Engineer: The target is a conserved UPF0345 family protein from Gammaproteobacteria.

Target sequence: MKSIGFSSSSTGRASVGVMVEGEYTFSTAEPEEMTVISGALNVLLPDATDWQVYEAGSVFNVPGHSEFHLQVAEPTSYLCRYL

Starting minibinder sequence: GNENELEELIFTTYDKKGREIKVTVTVRKKEFRSNPKARKKVWREVSDKMIKELRKRGKISEAEIRILRLMIAIAVLLAAGLSILLAEAFLANN

Structure prediction before any mutation:
Amino acid sequence: MKSIGFSSSSTGRASVGVMVEGEYTFSTAEPEEMTVISGALNVLLPDATDWQVYEAGSVFNVPGHSEFHLQVAEPTSYLCRYL
Amino acid sequence: GNENELEELIFTTYDKKGREIKVTVTVRKKEFRSNPKARKKVWREVSDKMIKELRKRGKISEAEIRILRLMIAIAVLLAAGLSILLAEAFLANN
């Protein structure tokens, strides 16, 4: 996984990144807004019982102080905004 | 706010050992948001500094460099207030 974090008046704190095929577990401090730019993410959100696929253009939110799990079947890029 | 004011843009990445690389660029907010040449200058400066530092710290492939330059370009466009839809169109054309 490669990512670029950035901070600006337009975005606040944010990151863009690329994930290759694989499985990932991330933890959050603050709440996050995730936008899929290209590819797709299969996501298990905190307190969810089912995985949900998010394709390019999709947005999902992750609560702060939690964990979420990702399955990536093809190279996928994303934007994360820290809320 | 005052759109002629200076803005400090902060860009970060991490090497393979998790060590931070931080590049800070000061821009005039109005010029950065409205002038593509100003955005290209920021993109070039951030890219060159990050790539130079990553090469000092270890091997990085040309494919990884191309991806990094693309991600920095997207970050610069978003920092300038351009929409994610424009970034997606840029990716589709490259």

Analyst: Every structure and binding effect discussed here is computed, not measured.

Engineer: The first step changes the binder by Leu9Met+Arg33His, in strand 1 and helix 1. What happens?

Analyst: The variant is expected to bind about as well as the start, which remains the parent sequence. Methionine lies against target Ser8 just as leucine does. Histidine gives up the arginine's hydrogen bonds to target Ser9 and Ser10, and binder Leu68 loses touch with target Ile4. Those bonds to the serine loop may be worth little, perhaps because water can replace them.

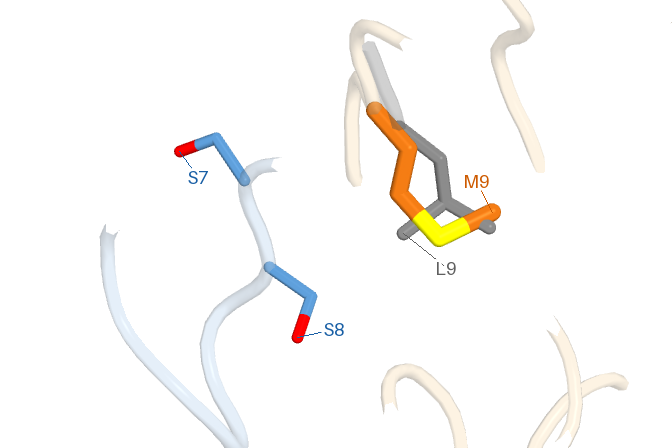
Leu9Met beside target Ser7 and Ser8, with the old side chain gray, the new one orange and the target's residues blue. These views use one predicted model apiece and draw its polar contacts as dashes; some don't hold up in repeat predictions, and the text doesn't count them.

Engineer: What about Leu70Tyr+Ala79Leu, both in helix 3?

Analyst: This is expected to be a stronger binder, and it becomes the parent sequence. Binder Leu70 has no lasting contact with the target, whereas tyrosine reaches target Val18 and Ser77 and hydrogen-bonds to the latter. At binder position 79, alanine's backbone hydrogen bond to target Ser10 gives way to leucine resting against target Phe6, Ser7 and Thr11. Binder Glu7 also rearranges its bonds to the serine loop. Both larger side chains plausibly help by covering more of the target, but their contributions cannot be separated.

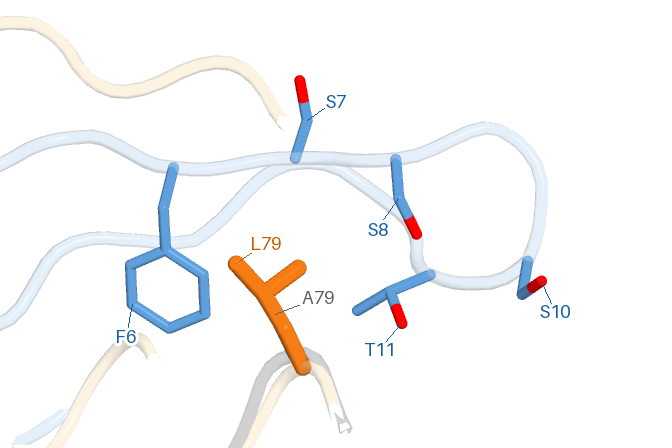
Ala79Leu with target Phe6, Ser7, Ser8, Ser10 and Thr11.

Engineer: How does Glu7Asp in strand 1 fare?

Analyst: Predicted binding is essentially unchanged, so glutamate stays. It hydrogen-bonds to target Ser8, Ser9 and Ser10, while the shorter aspartate reaches only Ser9. The wider network on this loop seems to add little.

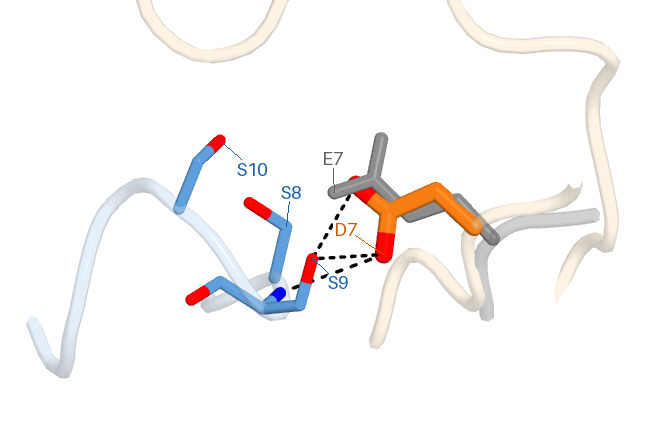
Glu7Asp with target Ser8, Ser9 and Ser10.

Engineer: And Thr13Arg, further along that strand?

Analyst: It is expected to be neither a stronger nor a weaker binder, and is not kept. Arginine preserves threonine's hydrogen bond to the backbone of target Ser3 and its contact with target Ile4. It also brings a positive charge near target Lys2, and binder Met50 and Leu68 lose contact with target Ile4, all without an evident net cost.

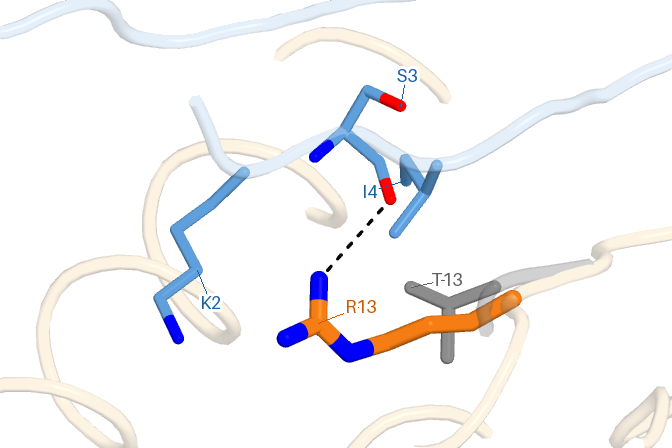
Thr13Arg near target Lys2, Ser3 and Ile4.

Engineer: What does Glu88Asp do in helix 4?

Analyst: Expected binding stays level, and the parent sequence stands. Glutamate leans on target Ile37, while aspartate, one carbon shorter, makes no persistent contact. That suggests this particular contact is dispensable.

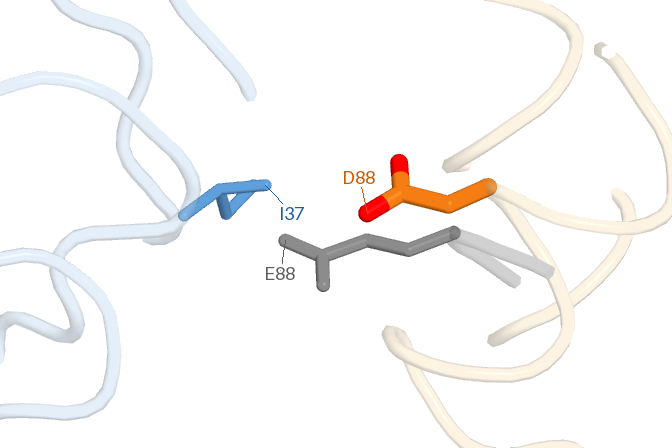
Glu88Asp with target Ile37.

Engineer: Next is Ile72Val, in helix 3.

Analyst: This is expected to be an equally good binder, so isoleucine remains. Both side chains are branched and hydrophobic, and both meet target Ile4. The contact apparently does not need isoleucine's extra carbon.

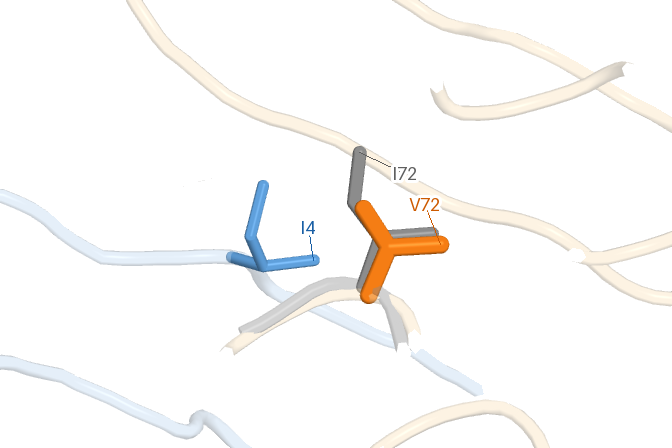
Ile72Val beside target Ile4.

Engineer: What comes of Leu78Val in the same helix?

Analyst: A stronger binder is expected, and the change enters the parent sequence. Valine sits against target Phe6 and Leu79, the same partners leucine has. Elsewhere, binder Thr12 gains a hydrogen bond to the backbone of target Gly5, while binder Thr13 and Met50 lose contact with target Ile4. The smaller side chain may let the binder settle differently on the target's strands, though the local contacts alone do not explain the gain.

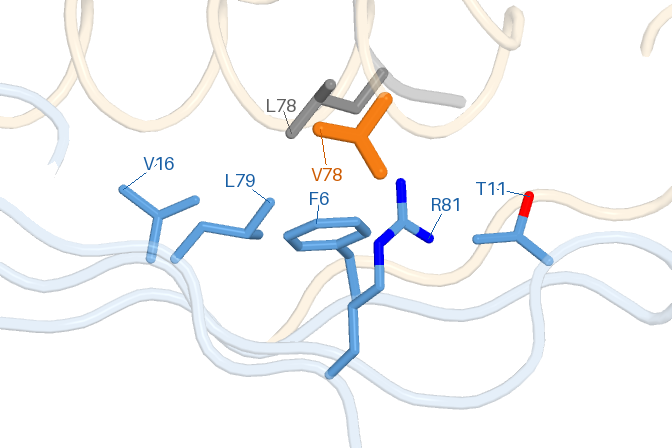
Leu78Val among target Phe6, Thr11, Val16, Leu79 and Arg81.

Engineer: How about Glu8Asp in strand 1?

Analyst: It makes no real difference to predicted binding and is left out. Glutamate only grazes target Ser7, Ser8 and Ser9, and aspartate grazes the first two, so there is little interaction to alter.

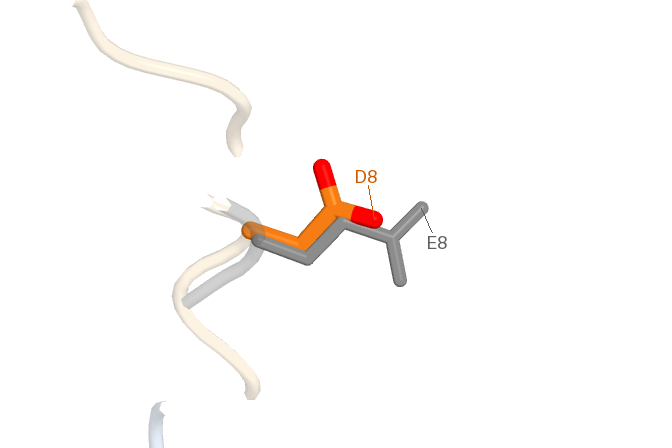
Glu8Asp, with no target residue close enough to be drawn.

Engineer: This step pairs helix 1 and helix 3 changes, Lys29Arg+Ala75Ile. What is the result?

Analyst: The pair is expected to bind much like the parent sequence, and neither change is adopted. Lysine only brushes target Ser10, whereas arginine hydrogen-bonds to target Ser9. Isoleucine keeps alanine's contact with target Phe6 and adds target Ile4 and Val16. However, binder Phe11 parts from target Phe6, binder Leu79 parts from target Ser7, and binder Thr12 loses its recently gained hydrogen bond. Extra bulk in one place may be loosening the fit nearby.

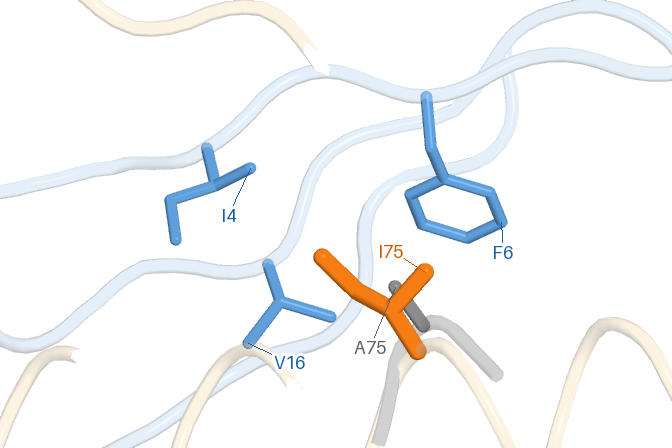
Ala75Ile with target Ile4, Phe6 and Val16.

Engineer: Back in strand 1, what does Glu8Ser give?

Analyst: A binder of similar expected strength, so glutamate is retained. Serine just skims target Ser7 and Ser8, although binder Thr13 and Met50 regain contact with target Ile4. Taken with the aspartate variant, this suggests that neither length nor negative charge matters much at binder position 8.

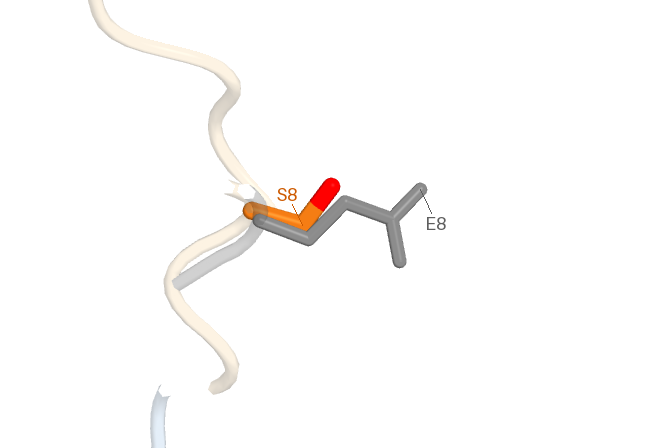
Glu8Ser, with no target residue near enough to appear.

Engineer: What happens with Ile84Val in helix 4?

Analyst: Modelled binding holds steady, and the parent sequence is unchanged. Valine touches target Ile37 as isoleucine does, so a slightly smaller hydrophobic group appears to serve equally well.

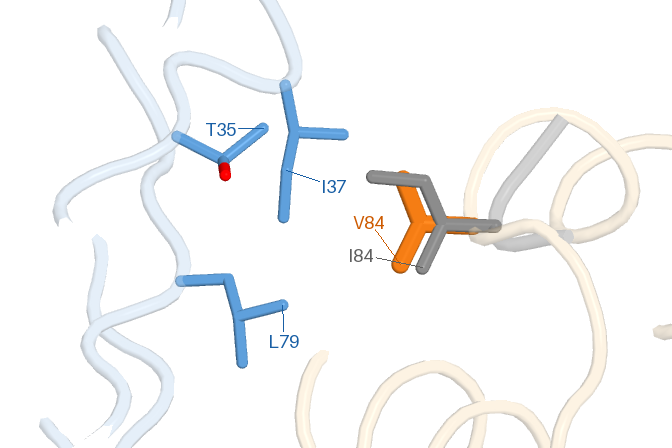
Ile84Val with target Thr35, Ile37 and Leu79.

Engineer: And Phe11Leu+Ile72Lys, in strand 1 and helix 3?

Analyst: That is expected to be a weaker binder, and both changes are dropped. Leucine keeps phenylalanine's contact with target Phe6 and adds target Ile4. Lysine still lies against target Ile4, but puts a charge where isoleucine offers only hydrocarbon. Elsewhere, binder Leu79 loses target Thr11, and binder Lys29 gains a hydrogen bond to target Ser10. Partly shielding the new charge from water is a plausible cost, although losing the aromatic ring could also be responsible.

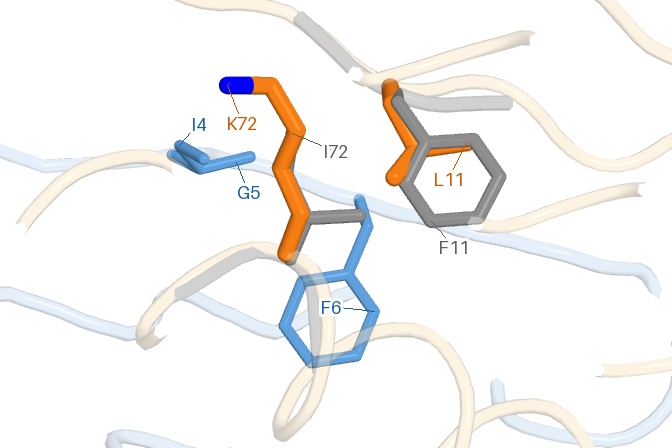
Phe11Leu+Ile72Lys with target Ile4, Gly5 and Phe6.

Engineer: How does Ile72Phe+Ile74Val in helix 3 compare?

Analyst: It is expected to be a comparable binder and is not carried forward. Phenylalanine maintains the contact with target Ile4, and valine maintains those with target Val16 and Ile37. Binder position 72 thus seems to accept hydrophobic side chains of quite different sizes.

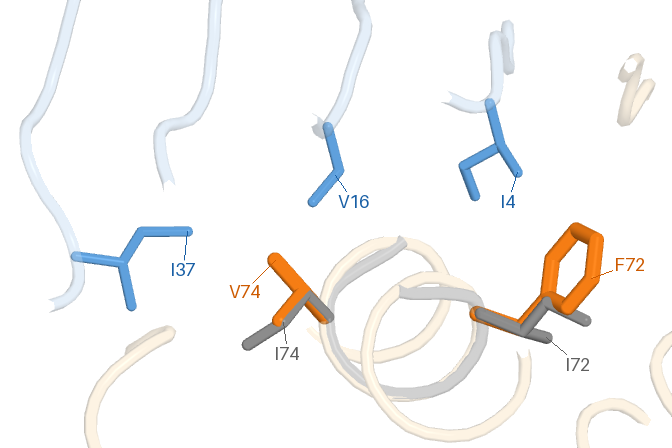
Ile72Phe+Ile74Val with target Ile4, Val16 and Ile37.

Engineer: What about Thr13Gln+Leu79Glu, in strand 1 and helix 3?

Analyst: Predicted strength is about the same, so the parent sequence stays. Glutamine trades threonine's hydrogen bond to the backbone of target Ser3 for contact with target Ile4. Binder Leu79 touches target Phe6, Ser7, Ser8 and Thr11; glutamate still rests on Phe6 and Thr11, and hydrogen-bonds to Ser8 and Thr11. Binder Thr12 and Arg33 give up some hydrogen bonding. Position 79 borders both a ring and a hydroxyl-rich loop, which may be why either chemistry fits.

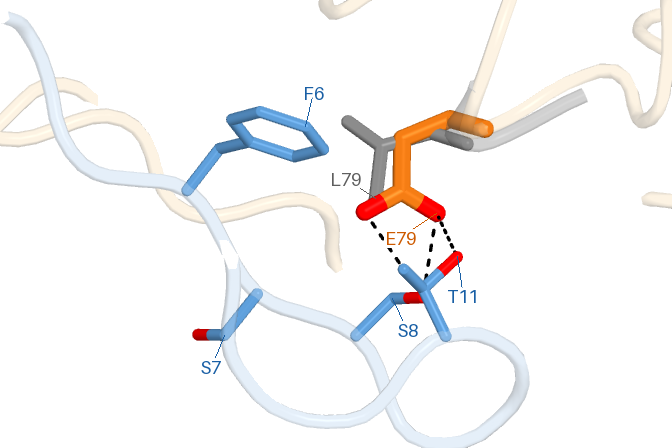
Leu79Glu with target Phe6, Ser7, Ser8 and Thr11.

Engineer: The next step is Met71Glu, in helix 3.

Analyst: The variant is expected to bind on a par with the parent sequence, which keeps methionine. That side chain spreads across target Lys2, Ser3, Ile4, Val16, Gly17 and Val18. Glutamate holds all of these except Lys2 and adds a hydrogen bond to the backbone of Val18. Having a polar partner may offset the cost of placing a charge there.

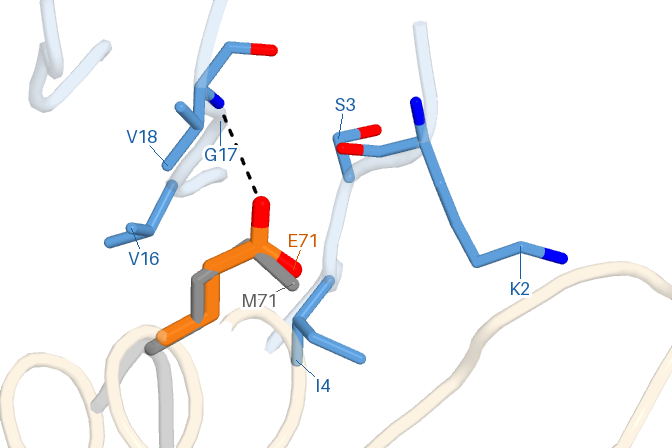
Met71Glu among target Lys2, Ser3, Ile4, Val16, Gly17 and Val18.

Engineer: What does Ile84Pro do in helix 4?

Analyst: It is expected to make a stronger binder, which becomes the parent sequence. Proline keeps isoleucine's contact with target Ile37, and the neighbouring binder Leu85 now reaches target Ile37 and Gly57, while binder Phe11 loses target Phe6. Since valine here makes no difference, smaller size alone is an unlikely cause. Proline restricts the backbone and may position helix 4 more favorably.

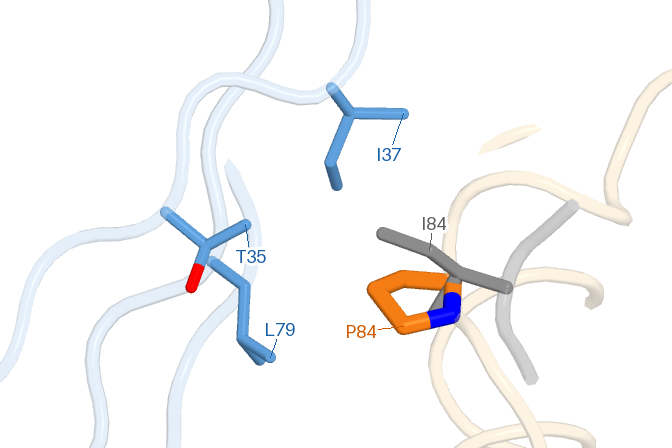
Ile84Pro with target Thr35, Ile37 and Leu79.

Engineer: And Leu85His, right beside it?

Analyst: No appreciable shift in binding is expected, and leucine stays. Histidine remains against target Ile37 but lets go of target Gly57. The Gly57 contact is therefore probably not the main source of proline's benefit.

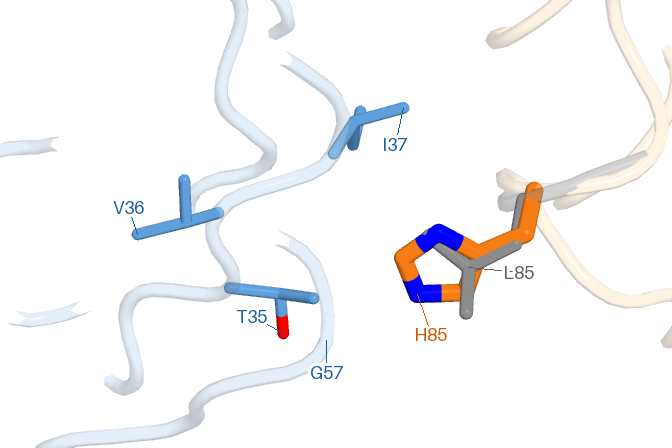
Leu85His with target Thr35, Val36, Ile37 and Gly57.

Engineer: How does Ile10Val+Lys29Ala, in strand 1 and helix 1, turn out?

Analyst: It is expected to be about as strong a binder as the parent sequence, and is not adopted. Binder position 10 hydrogen-bonds to target Ser7 backbone to backbone, which valine can do as well as isoleucine. Alanine removes only lysine's glancing contact with target Ser10.

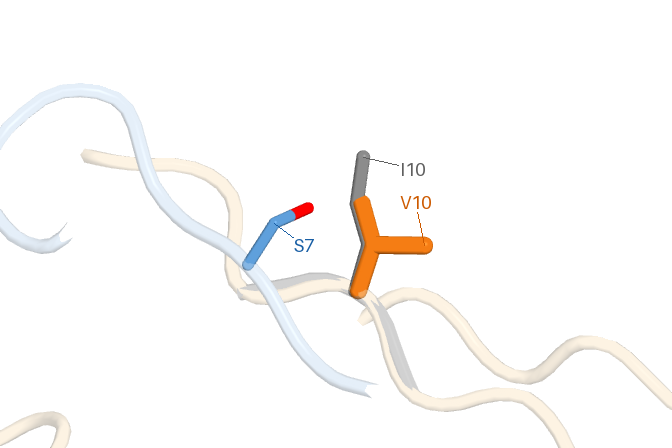
Ile10Val beside target Ser7.

Engineer: Which design comes out best overall?

Analyst: The one carrying Leu70Tyr+Leu78Val+Ala79Leu+Ile84Pro. It is expected to be a far stronger binder than the start, and its interface is predicted with confidence.

Final sequence: GNENELEELIFTTYDKKGREIKVTVTVRKKEFRSNPKARKKVWREVSDKMIKELRKRGKISEAEIRILRYMIAIAVLVLAGLSPLLAEAFLANN

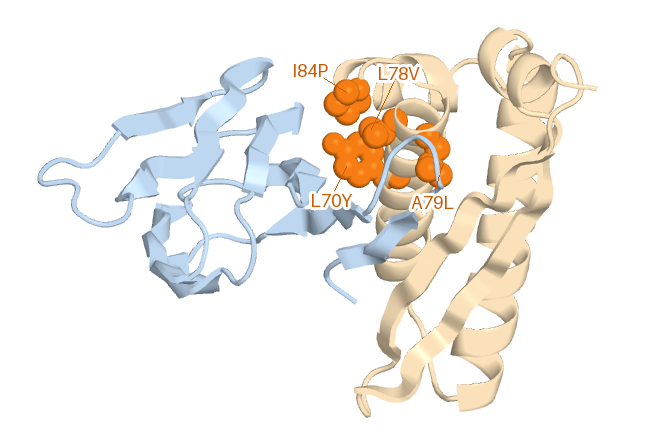
The whole final complex, with the target pale blue, the binder pale orange and the side chains that differ from the start as orange spheres.

Engineer: So what does this target want from a binder?

Analyst: The predictions favor a paired strand alongside helices that cover the target's hydrophobic strand residues. Binder Ile10 and Thr12 pair through their backbones with target Ser7 and Gly5. In helix 3, binder Met71 spans the surface around target Ile4 and Val18, Ile72 meets target Ile4, and Ile74 meets target Val16 and Ile37. Binder Ala75, Val78 and Leu79 gather around target Phe6.

The clearest preferences in the binder are valine over leucine at 78, and proline over isoleucine or valine at 84, facing target Ile37. Tyrosine at 70 and leucine at 79 are favored as a pair. Binder positions 72, 74 and 75 suit hydrophobic side chains, with some freedom in size, while glutamate is tolerated at 71 and 79, where it finds hydrogen-bond partners.

The combination to avoid is lysine at binder position 72 with leucine at 11, possibly because it sets a charge against target Ile4. Adjusting polar contacts with the target's serine loop brings little predicted benefit, and additional contacts do not by themselves mean stronger predicted binding.